Reading the interface of a minibinder for a YwqK family antitoxin

The target is a YwqK family antitoxin from a toxin-antitoxin system in Acidobacteriota, and the sequence used here may be a single domain of it.

Target sequence: MTESEKQVEASTTIAAPGPPDGELVTRDQAGRITERANFKAGKLDGGTILYDESGAVTQTVTFAAGLMSGEMVYFQKGVAVLKAIYREGKLDGASTTFDESGKPIMQAQYRAGKLHGDAHWFGPDGKAVKRSQFREGQLEGVTVEYYPDGKPHIKSEYKADKLDGEVVEYTADGKIKTWTLYQFGQPVKKT

The binder is a minibinder of 64 residues, starting from this sequence: MSDDDKKNPNEKPEKQLVIMELFLELLVLRFRMRRKRRHDDGDDDDDEYEAIDYAIKILISLML

Predicted starting complex, target first:
């Protein structure tokens, strides 16, 4: 195959039936803007904004070469209530939900589309109510649930989504109330 | 009456995580179907889009 033939085949396979480079504005039948998107070489690239029938933004998405890459935000009544980070079309980084006043409810970490790292849950006062650790989509490591004042209530150890290790329940003043040892999800010793 | 009928404090945080993941998956699916709807114009696609959009609205109310 000559260099010209290779170049012609590449040009043929690159012929783009899609939109031209730059911003494309999409409208519904009533003429209202429903989407603003950016394209490069026939693929989504850069920011995309979605709108509801009132003209309010409902979602922003970031693309690179046709794949979600960067932040996606979902809005409810003008407030960002979900933010997620993508890389190469998969969740990668923090995903966070918020209440309608903009305070975090929950944040989890992802890698290559799977839970990986810490997850935190928050109460209305902004204090943590639970923290867990994940690896490859499974509970792995320590989970802590808290009393309203922020002191540990229950501390649990997990391997591969199963209790494995100690589960300790504390009293509100910090004393051990119960202690249980688990292996493969089964209690094997207690006090 | 079963012990689980009333409350399990450990279950609510995990349900929120599952709900968020499902919500994210539905947002992605809905976005892809917006592209398909423009090209196909089929009634089945419109019904599926509306069902997904309804499910998204339910899930956001459960997350908040």
């Amino acid at each position: 195959m000559t260099e010209s033939e290779k170049q012609v085949e590449a040009s043929t396979t690159i012929a783009a039936p899609g939109p031209p480079d730059g911003e494309l504005v999409t409208r519904d039948q009533a003429g209202r803007i429903t989407e603003r998107a950016n394209f490069k070489a026939g693929k989504l690239d850069g920011g995309t904004i979605l709108y509801d029938e009132s003209g309010a933004v409902t979602q922003t998405v970031t693309f690179a070469a046709g794949l979600m890459s960067g932040e996606m935000v979902y809005f409810q009544k003008g407030v960002a209530v979900l933010k997620a980070i993508y890389r190469e079309g998969k969740l990668d980084g923090a995903s966070t939900t918020f209440d309608e006043s903009g305070k975090p409810i929950m944040q989890a970490q992802y890698r290559a589309g799977k839970l990986h790292g810490d997850a935190h849950w928050f109460g209305p006062d902004g204090k943590a109510v639970k923290r867990s650790q994940f690896r490859e989509g499974q509970l792995e490591g320590v989970t802590v649930e808290y009393y309203p004042d922020g002191k540990p209530h229950i501390k649990s150890e997990y391997k591969a989504d199963k209790l494995d290790g100690e589960v300790v329940e504390y009293t509100a003043d910090g004393k051990i109330k119960t202690w249980t040892l688990y292996q493969f999800g089964q209690p094997v010793k207690k006090t | 009456m079963s012990d689980d009928d009333k409350k399990n404090p450990n279950e609510k945080p995990e349900k929120q995580l599952v709900i968020m993941e499902l919500f994210l998956e539905l947002l992605v699916l809905r976005f892809r179907m917006r592209r398909k709807r423009r090209h196909d114009d089929g009634d089945d696609d419109d019904d599926e889009y509306e069902a997904i959009d309804y499910a998204i609205k339910i899930l956001i109310s459960l997350m908040l």

The site lies mostly on the target's beta strands, with some help from loops. It includes nonpolar residues such as L50, M72, L82 and M106, aromatics such as Y74, Y110 and W121, and polar residues such as E35, S95 and T97. The binder lays its second helix along this surface, with the end of its third helix alongside. Each candidate mutates the incumbent, the best design so far, and is compared with it. Every structure, and every gain, loss or tie, is a computational estimate rather than a measurement.

We begin with L to A at position 24 and R to M at position 38, both in the second helix. The leucine rests against the target's L82, A84 and L91, while the arginine lies on target T26 and forms a salt bridge with E35. Carrying these mutations, the modelled complex appears far less stable than the incumbent. Alanine keeps L91 and makes a backbone hydrogen bond to target Y86, but loses L82 and A84. Methionine only grazes the target. Lost nonpolar contact, the lost charge pair, or both could be responsible.

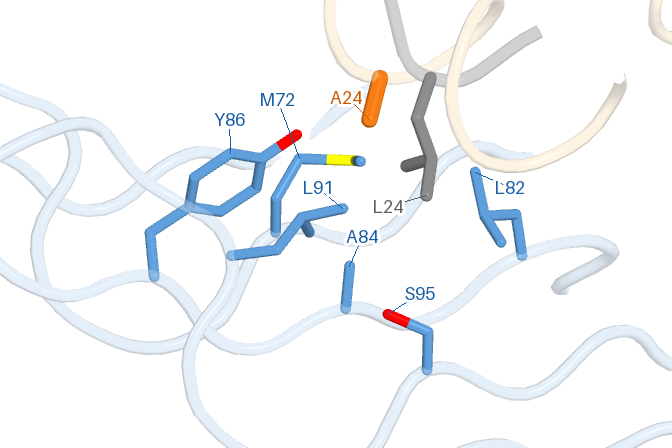
L to A at position 24 near target L82, A84, Y86 and L91, with the old side chain in gray, the new one in orange and target residues in blue. Throughout, dashed lines are the polar contacts of just the one model drawn; some don't hold up in repeat predictions, and the text doesn't count them.

Next comes R to A at position 34, where the arginine forms a salt bridge with target E35 and leans on L50. Predicted affinity after this mutation stands above that of the incumbent, and the candidate takes its place. Alanine still touches L50. Elsewhere some nonpolar contacts are exchanged, and binder L27 and R30 gain hydrogen bonds to target Q59 and T58. Binder R35 and R38 already pair with E35, so another arginine may be redundant, and removing its bulk may let the helix settle.

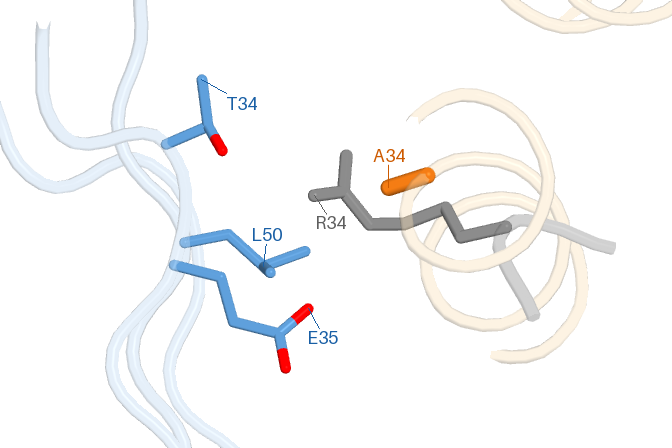
R to A at position 34, with target T34, E35 and L50.

Now take M to E at position 20, where the methionine in the second helix covers target S95, T97, M106 and Y110. Against the incumbent, the prediction is weaker binding. Glutamate hydrogen bonds to S95, T97 and Y110, while binder E21 loses its own bond to Y110. Burying a carboxylate means stripping away its water, and the new bonds probably fail to repay that cost.

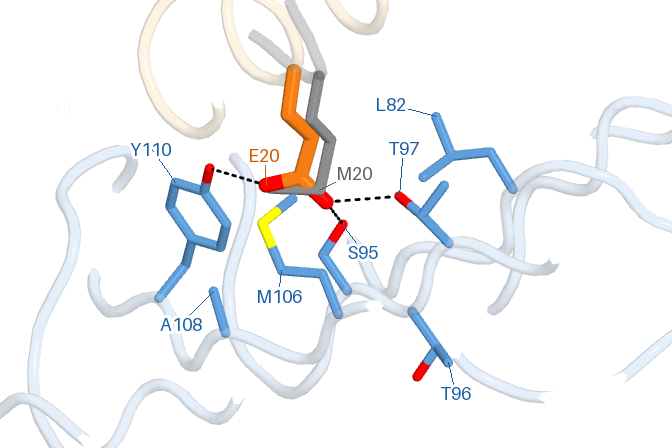
M to E at position 20, with target S95, T97, M106 and Y110.

The next candidate pairs R to V at position 30 with R to A at position 38. Binder R30 hydrogen bonds to target T58 and Q59 and lies against Y74, and R38 has its contacts with target T26 and E35. With both mutations, the complex is predicted to be much less stable than the incumbent. Valine just brushes Q59, and alanine keeps T26 without the salt bridge. Both candidates that replace R38 fare badly, which suggests it matters, although neither changes it alone.

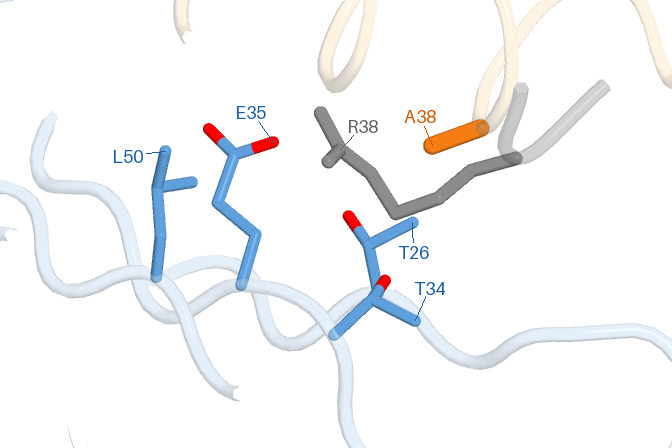
R to A at position 38, with target T26, E35 and L50.

In the third helix, K to D at position 57 replaces a lysine with no consistent target contact. Computed affinity stands about level with that of the incumbent, which stays. The aspartate gains a hydrogen bond to target Q76, but at the edge of an interface such a bond may be worth little more than the bonds to water it replaces.

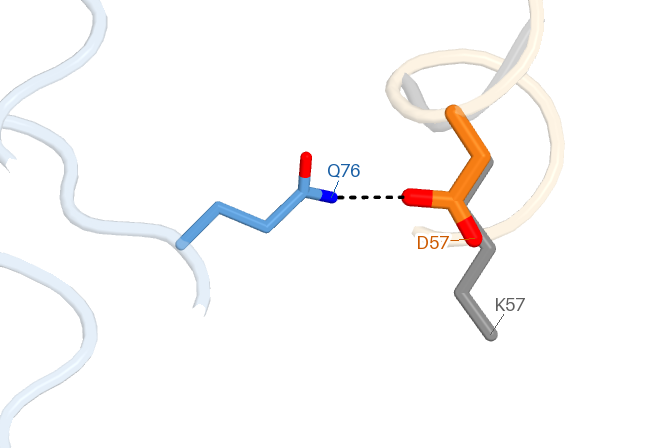
K to D at position 57, with target Q76.

Back in the second helix, F to K at position 23 changes a ring that sits against target Y74, V81 and L82. Compared with the incumbent, predicted binding is far weaker. Lysine makes only glancing contact with L82, and binder R30 loses its hold on target T58 and Y74. A flexible, charged chain is probably a poor substitute for a broad ring on this nonpolar patch.

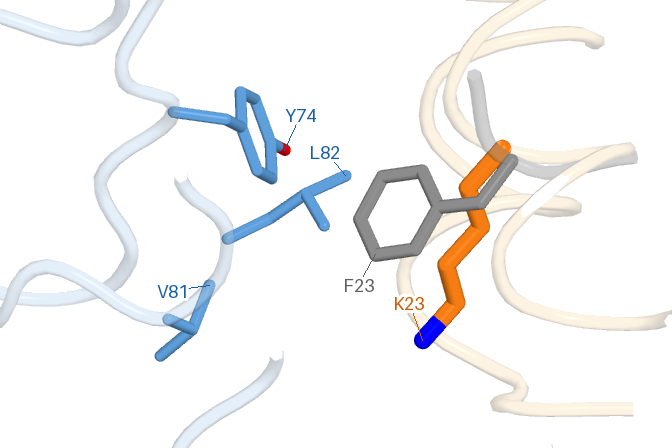
F to K at position 23, with target Y74, V81 and L82.

Consider E to V at position 21 together with L to H at position 64. The glutamate touches and hydrogen bonds to target Y110, and the leucine, the binder's last residue, lies against target D99 and E100. Carrying the pair, the modelled complex appears about as stable as the incumbent, and neither mutation is kept. Valine hardly reaches Y110, while histidine retains the leucine's neighbours and bonds to the backbone of target F98. Both positions may be tolerant, or a loss and a gain may cancel.

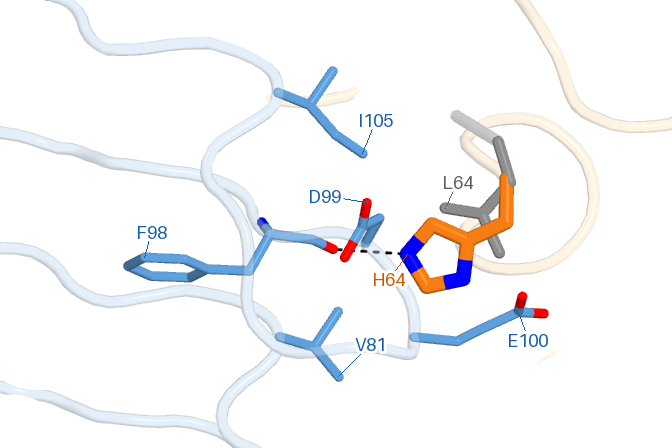
L to H at position 64, with target F98, D99 and E100.

Early in the second helix come E to G at position 14 and L to P at position 17. The glutamate has no lasting contact, whereas the leucine meets target M106, L115 and F134. Predicted affinity after these mutations falls far below that of the incumbent. Glycine makes no steady contact either, and proline touches the same residues as leucine, but binder M20 loses target T97 and Y110. The likely trouble is the backbone: glycine is very flexible and proline cannot donate a helical hydrogen bond, so either could unsettle the helix.

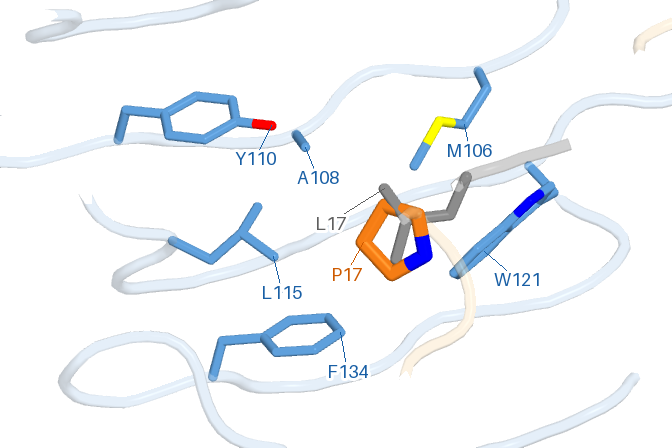
L to P at position 17, with target M106, L115 and F134.

With M to Y at position 20, an aromatic ring replaces the methionine lying across target S95, T97, M106 and Y110. Set against the incumbent, this is computed to bind far more weakly. Tyrosine hydrogen bonds to S95 and the backbone of target T96 and reaches L82, but gives up Y110, and binder L17 loses target L115. The rigid ring may be too bulky for a space that methionine can bend to fit.

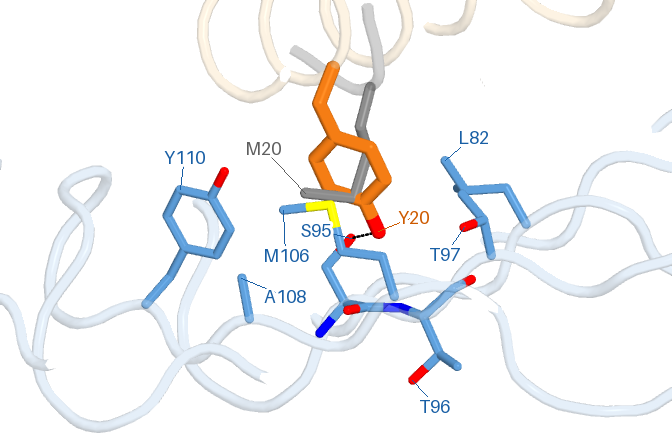
M to Y at position 20, with target L82, S95, T96 and Y110.

The following candidate combines N to R at position 10 with L to I at position 24. The asparagine, in the loop before the second helix, only skims target K130 and E145, and the leucine now touches target L82 and L91. Carrying both, the modelled complex appears more stable than the incumbent, so this becomes the new incumbent, with A34 retained. Arginine forms a salt bridge with target D99, lies against I105 and P124, and hydrogen bonds to the backbone of F122 and G123. Isoleucine keeps L82 and L91 and recovers target A84. An anchored loop and a snugger nonpolar fit are both plausible gains, and this candidate cannot separate them.

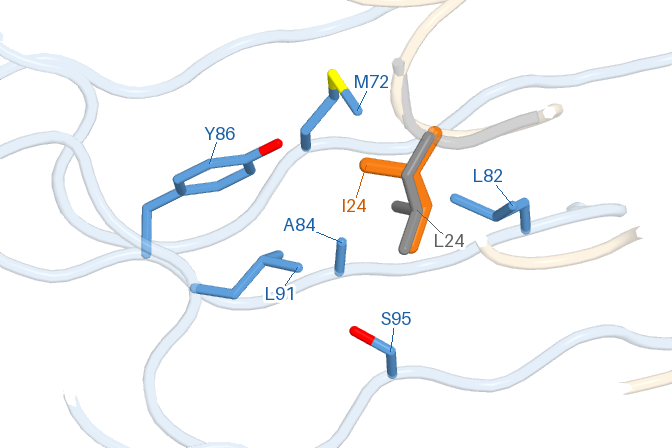
L to I at position 24, with target L82, A84 and L91.

On this background, M to E at position 20 replaces a methionine that touches target S95, T96, T97, M106 and Y110. Predicted affinity stands far below that of the incumbent. Glutamate bonds to S95 and T97 and keeps M106, but loses T96 and Y110, and binder R10 lets go of target D99, I105 and P124. The cost of burying charge probably applies again, compounded by the disturbed loop.

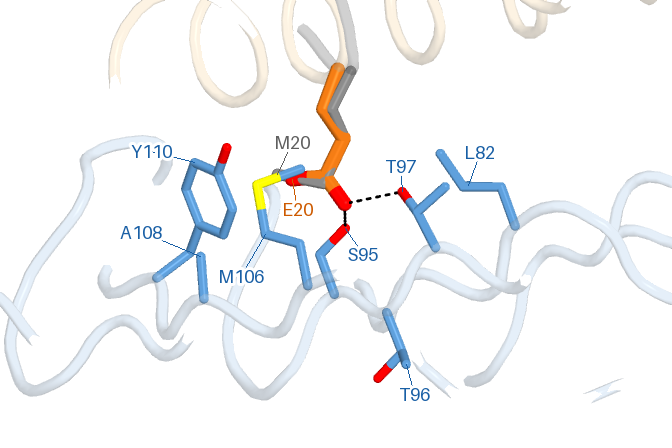
M to E at position 20, with target S95, T96, T97, M106 and Y110.

Another candidate joins M to E at position 20 with R to Q at position 35. The methionine has the same neighbours as before, and the arginine pairs with target E35 and touches L44. Relative to the incumbent, the prediction is much weaker binding. Glutamate retains S95 and M106 of the target, while glutamine loses the salt bridge and scarcely meets L44. Since the glutamate alone causes a large predicted loss, we learn little about position 35.

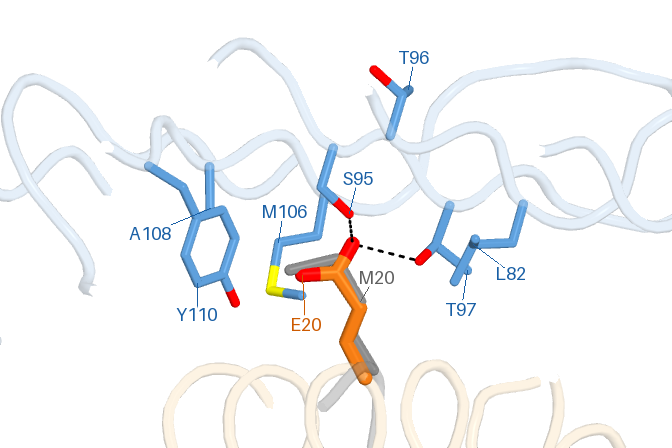
M to E at position 20, with target S95, T97 and M106.

Then E to D at position 14 accompanies M to E at position 20. Binder E14 is only in light contact with target K130, and M20 again spans the patch from target S95 to Y110. With these mutations, the modelled complex appears less stable than the incumbent. Aspartate forms a salt bridge with K130 and a hydrogen bond to target W121. Glutamate 20 bonds to target T97, and binder R10 again loses D99. The drop is milder than with the glutamate alone, so D14 may compensate in part.

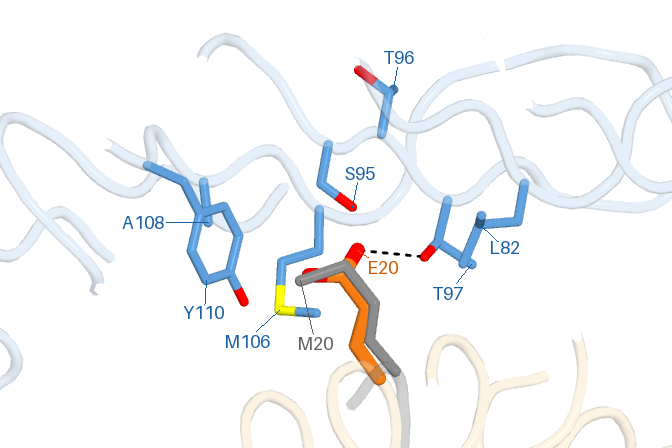
M to E at position 20, with target T97, M106 and Y110.

Now we have R to H at position 10 and M to E at position 63. The arginine holds target D99 and the loop around G123, and the methionine in the third helix rests on target T97 and I105. Computed affinity after the pair stands far below that of the incumbent. The binder shifts its pose, histidine ends up against target Y158, and glutamate finds no stable partner. Histidine is shorter than arginine and mostly uncharged, and glutamate is ill suited to lying against I105, so either could have loosened the original placement.

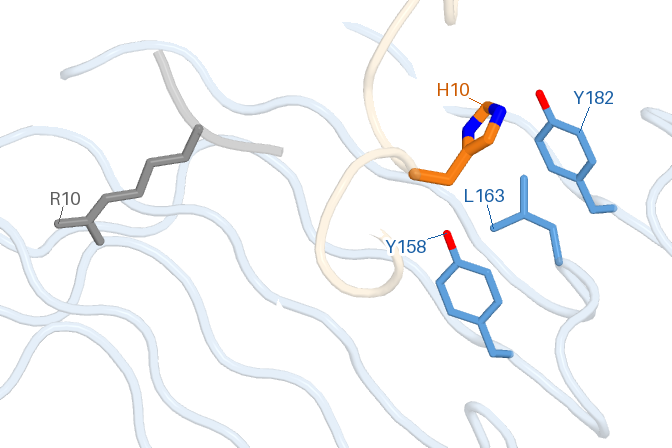
R to H at position 10, with the old binder laid onto the new pose and target Y158, L163 and Y182 drawn.

Take P to R at position 13 with L to F at position 64. The proline touches target W121 and K130 and makes a backbone hydrogen bond to W121, and the leucine lies against target D99 and E100. Against the incumbent, predicted binding is weaker. Both new residues keep these contacts, with arginine adding a salt bridge to target E145 and phenylalanine reaching I105. However, binder R10 turns to E145 too, leaving D99, I105 and P124. That exchange may outweigh the additions, though neither mutation can be singled out.

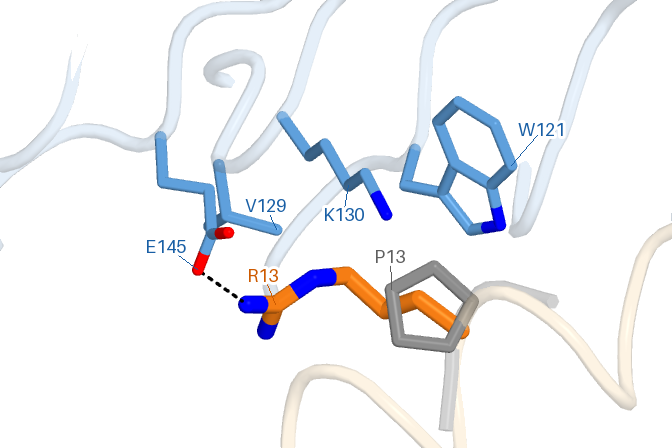
P to R at position 13, with target W121, K130 and E145.

The best design overall therefore carries N to R at position 10, L to I at position 24 and R to A at position 34. It is predicted to bind better than the starting design, with a confidently modelled interface.

Final sequence: MSDDDKKNPREKPEKQLVIMELFIELLVLRFRMARKRRHDDGDDDDDEYEAIDYAIKILISLML

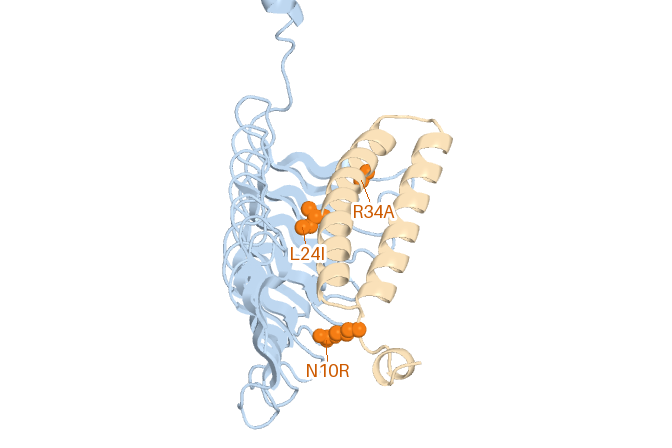
The whole final complex, with the target in pale blue, the binder in pale orange and the side chains that differ from the start as orange spheres.

For this target, the predictions favor an unbroken helix presenting nonpolar side chains to the strands. The clearest cases are a flexible methionine at binder position 20, over target T97, M106 and Y110, and a phenylalanine at 23, against target Y74, V81 and L82. A substantial aliphatic residue such as isoleucine appears to suit position 24. Binder L17, L27, V28, F31 and M63 extend this surface, though none was changed alone.

Around that core, the predictions favor a small residue at binder position 34 and, on the evidence of paired mutations, arginine at 10 for target D99 and the nearby backbone, at 30 for target T58 and Q59, and at 38 for target E35. Positions 21, 57 and 64 look more forgiving. The predictions argue against charge at 20 or 23, tyrosine at 20, glycine and proline together at 14 and 17, and new polar contacts that come at the expense of the nonpolar core or the R10 anchor.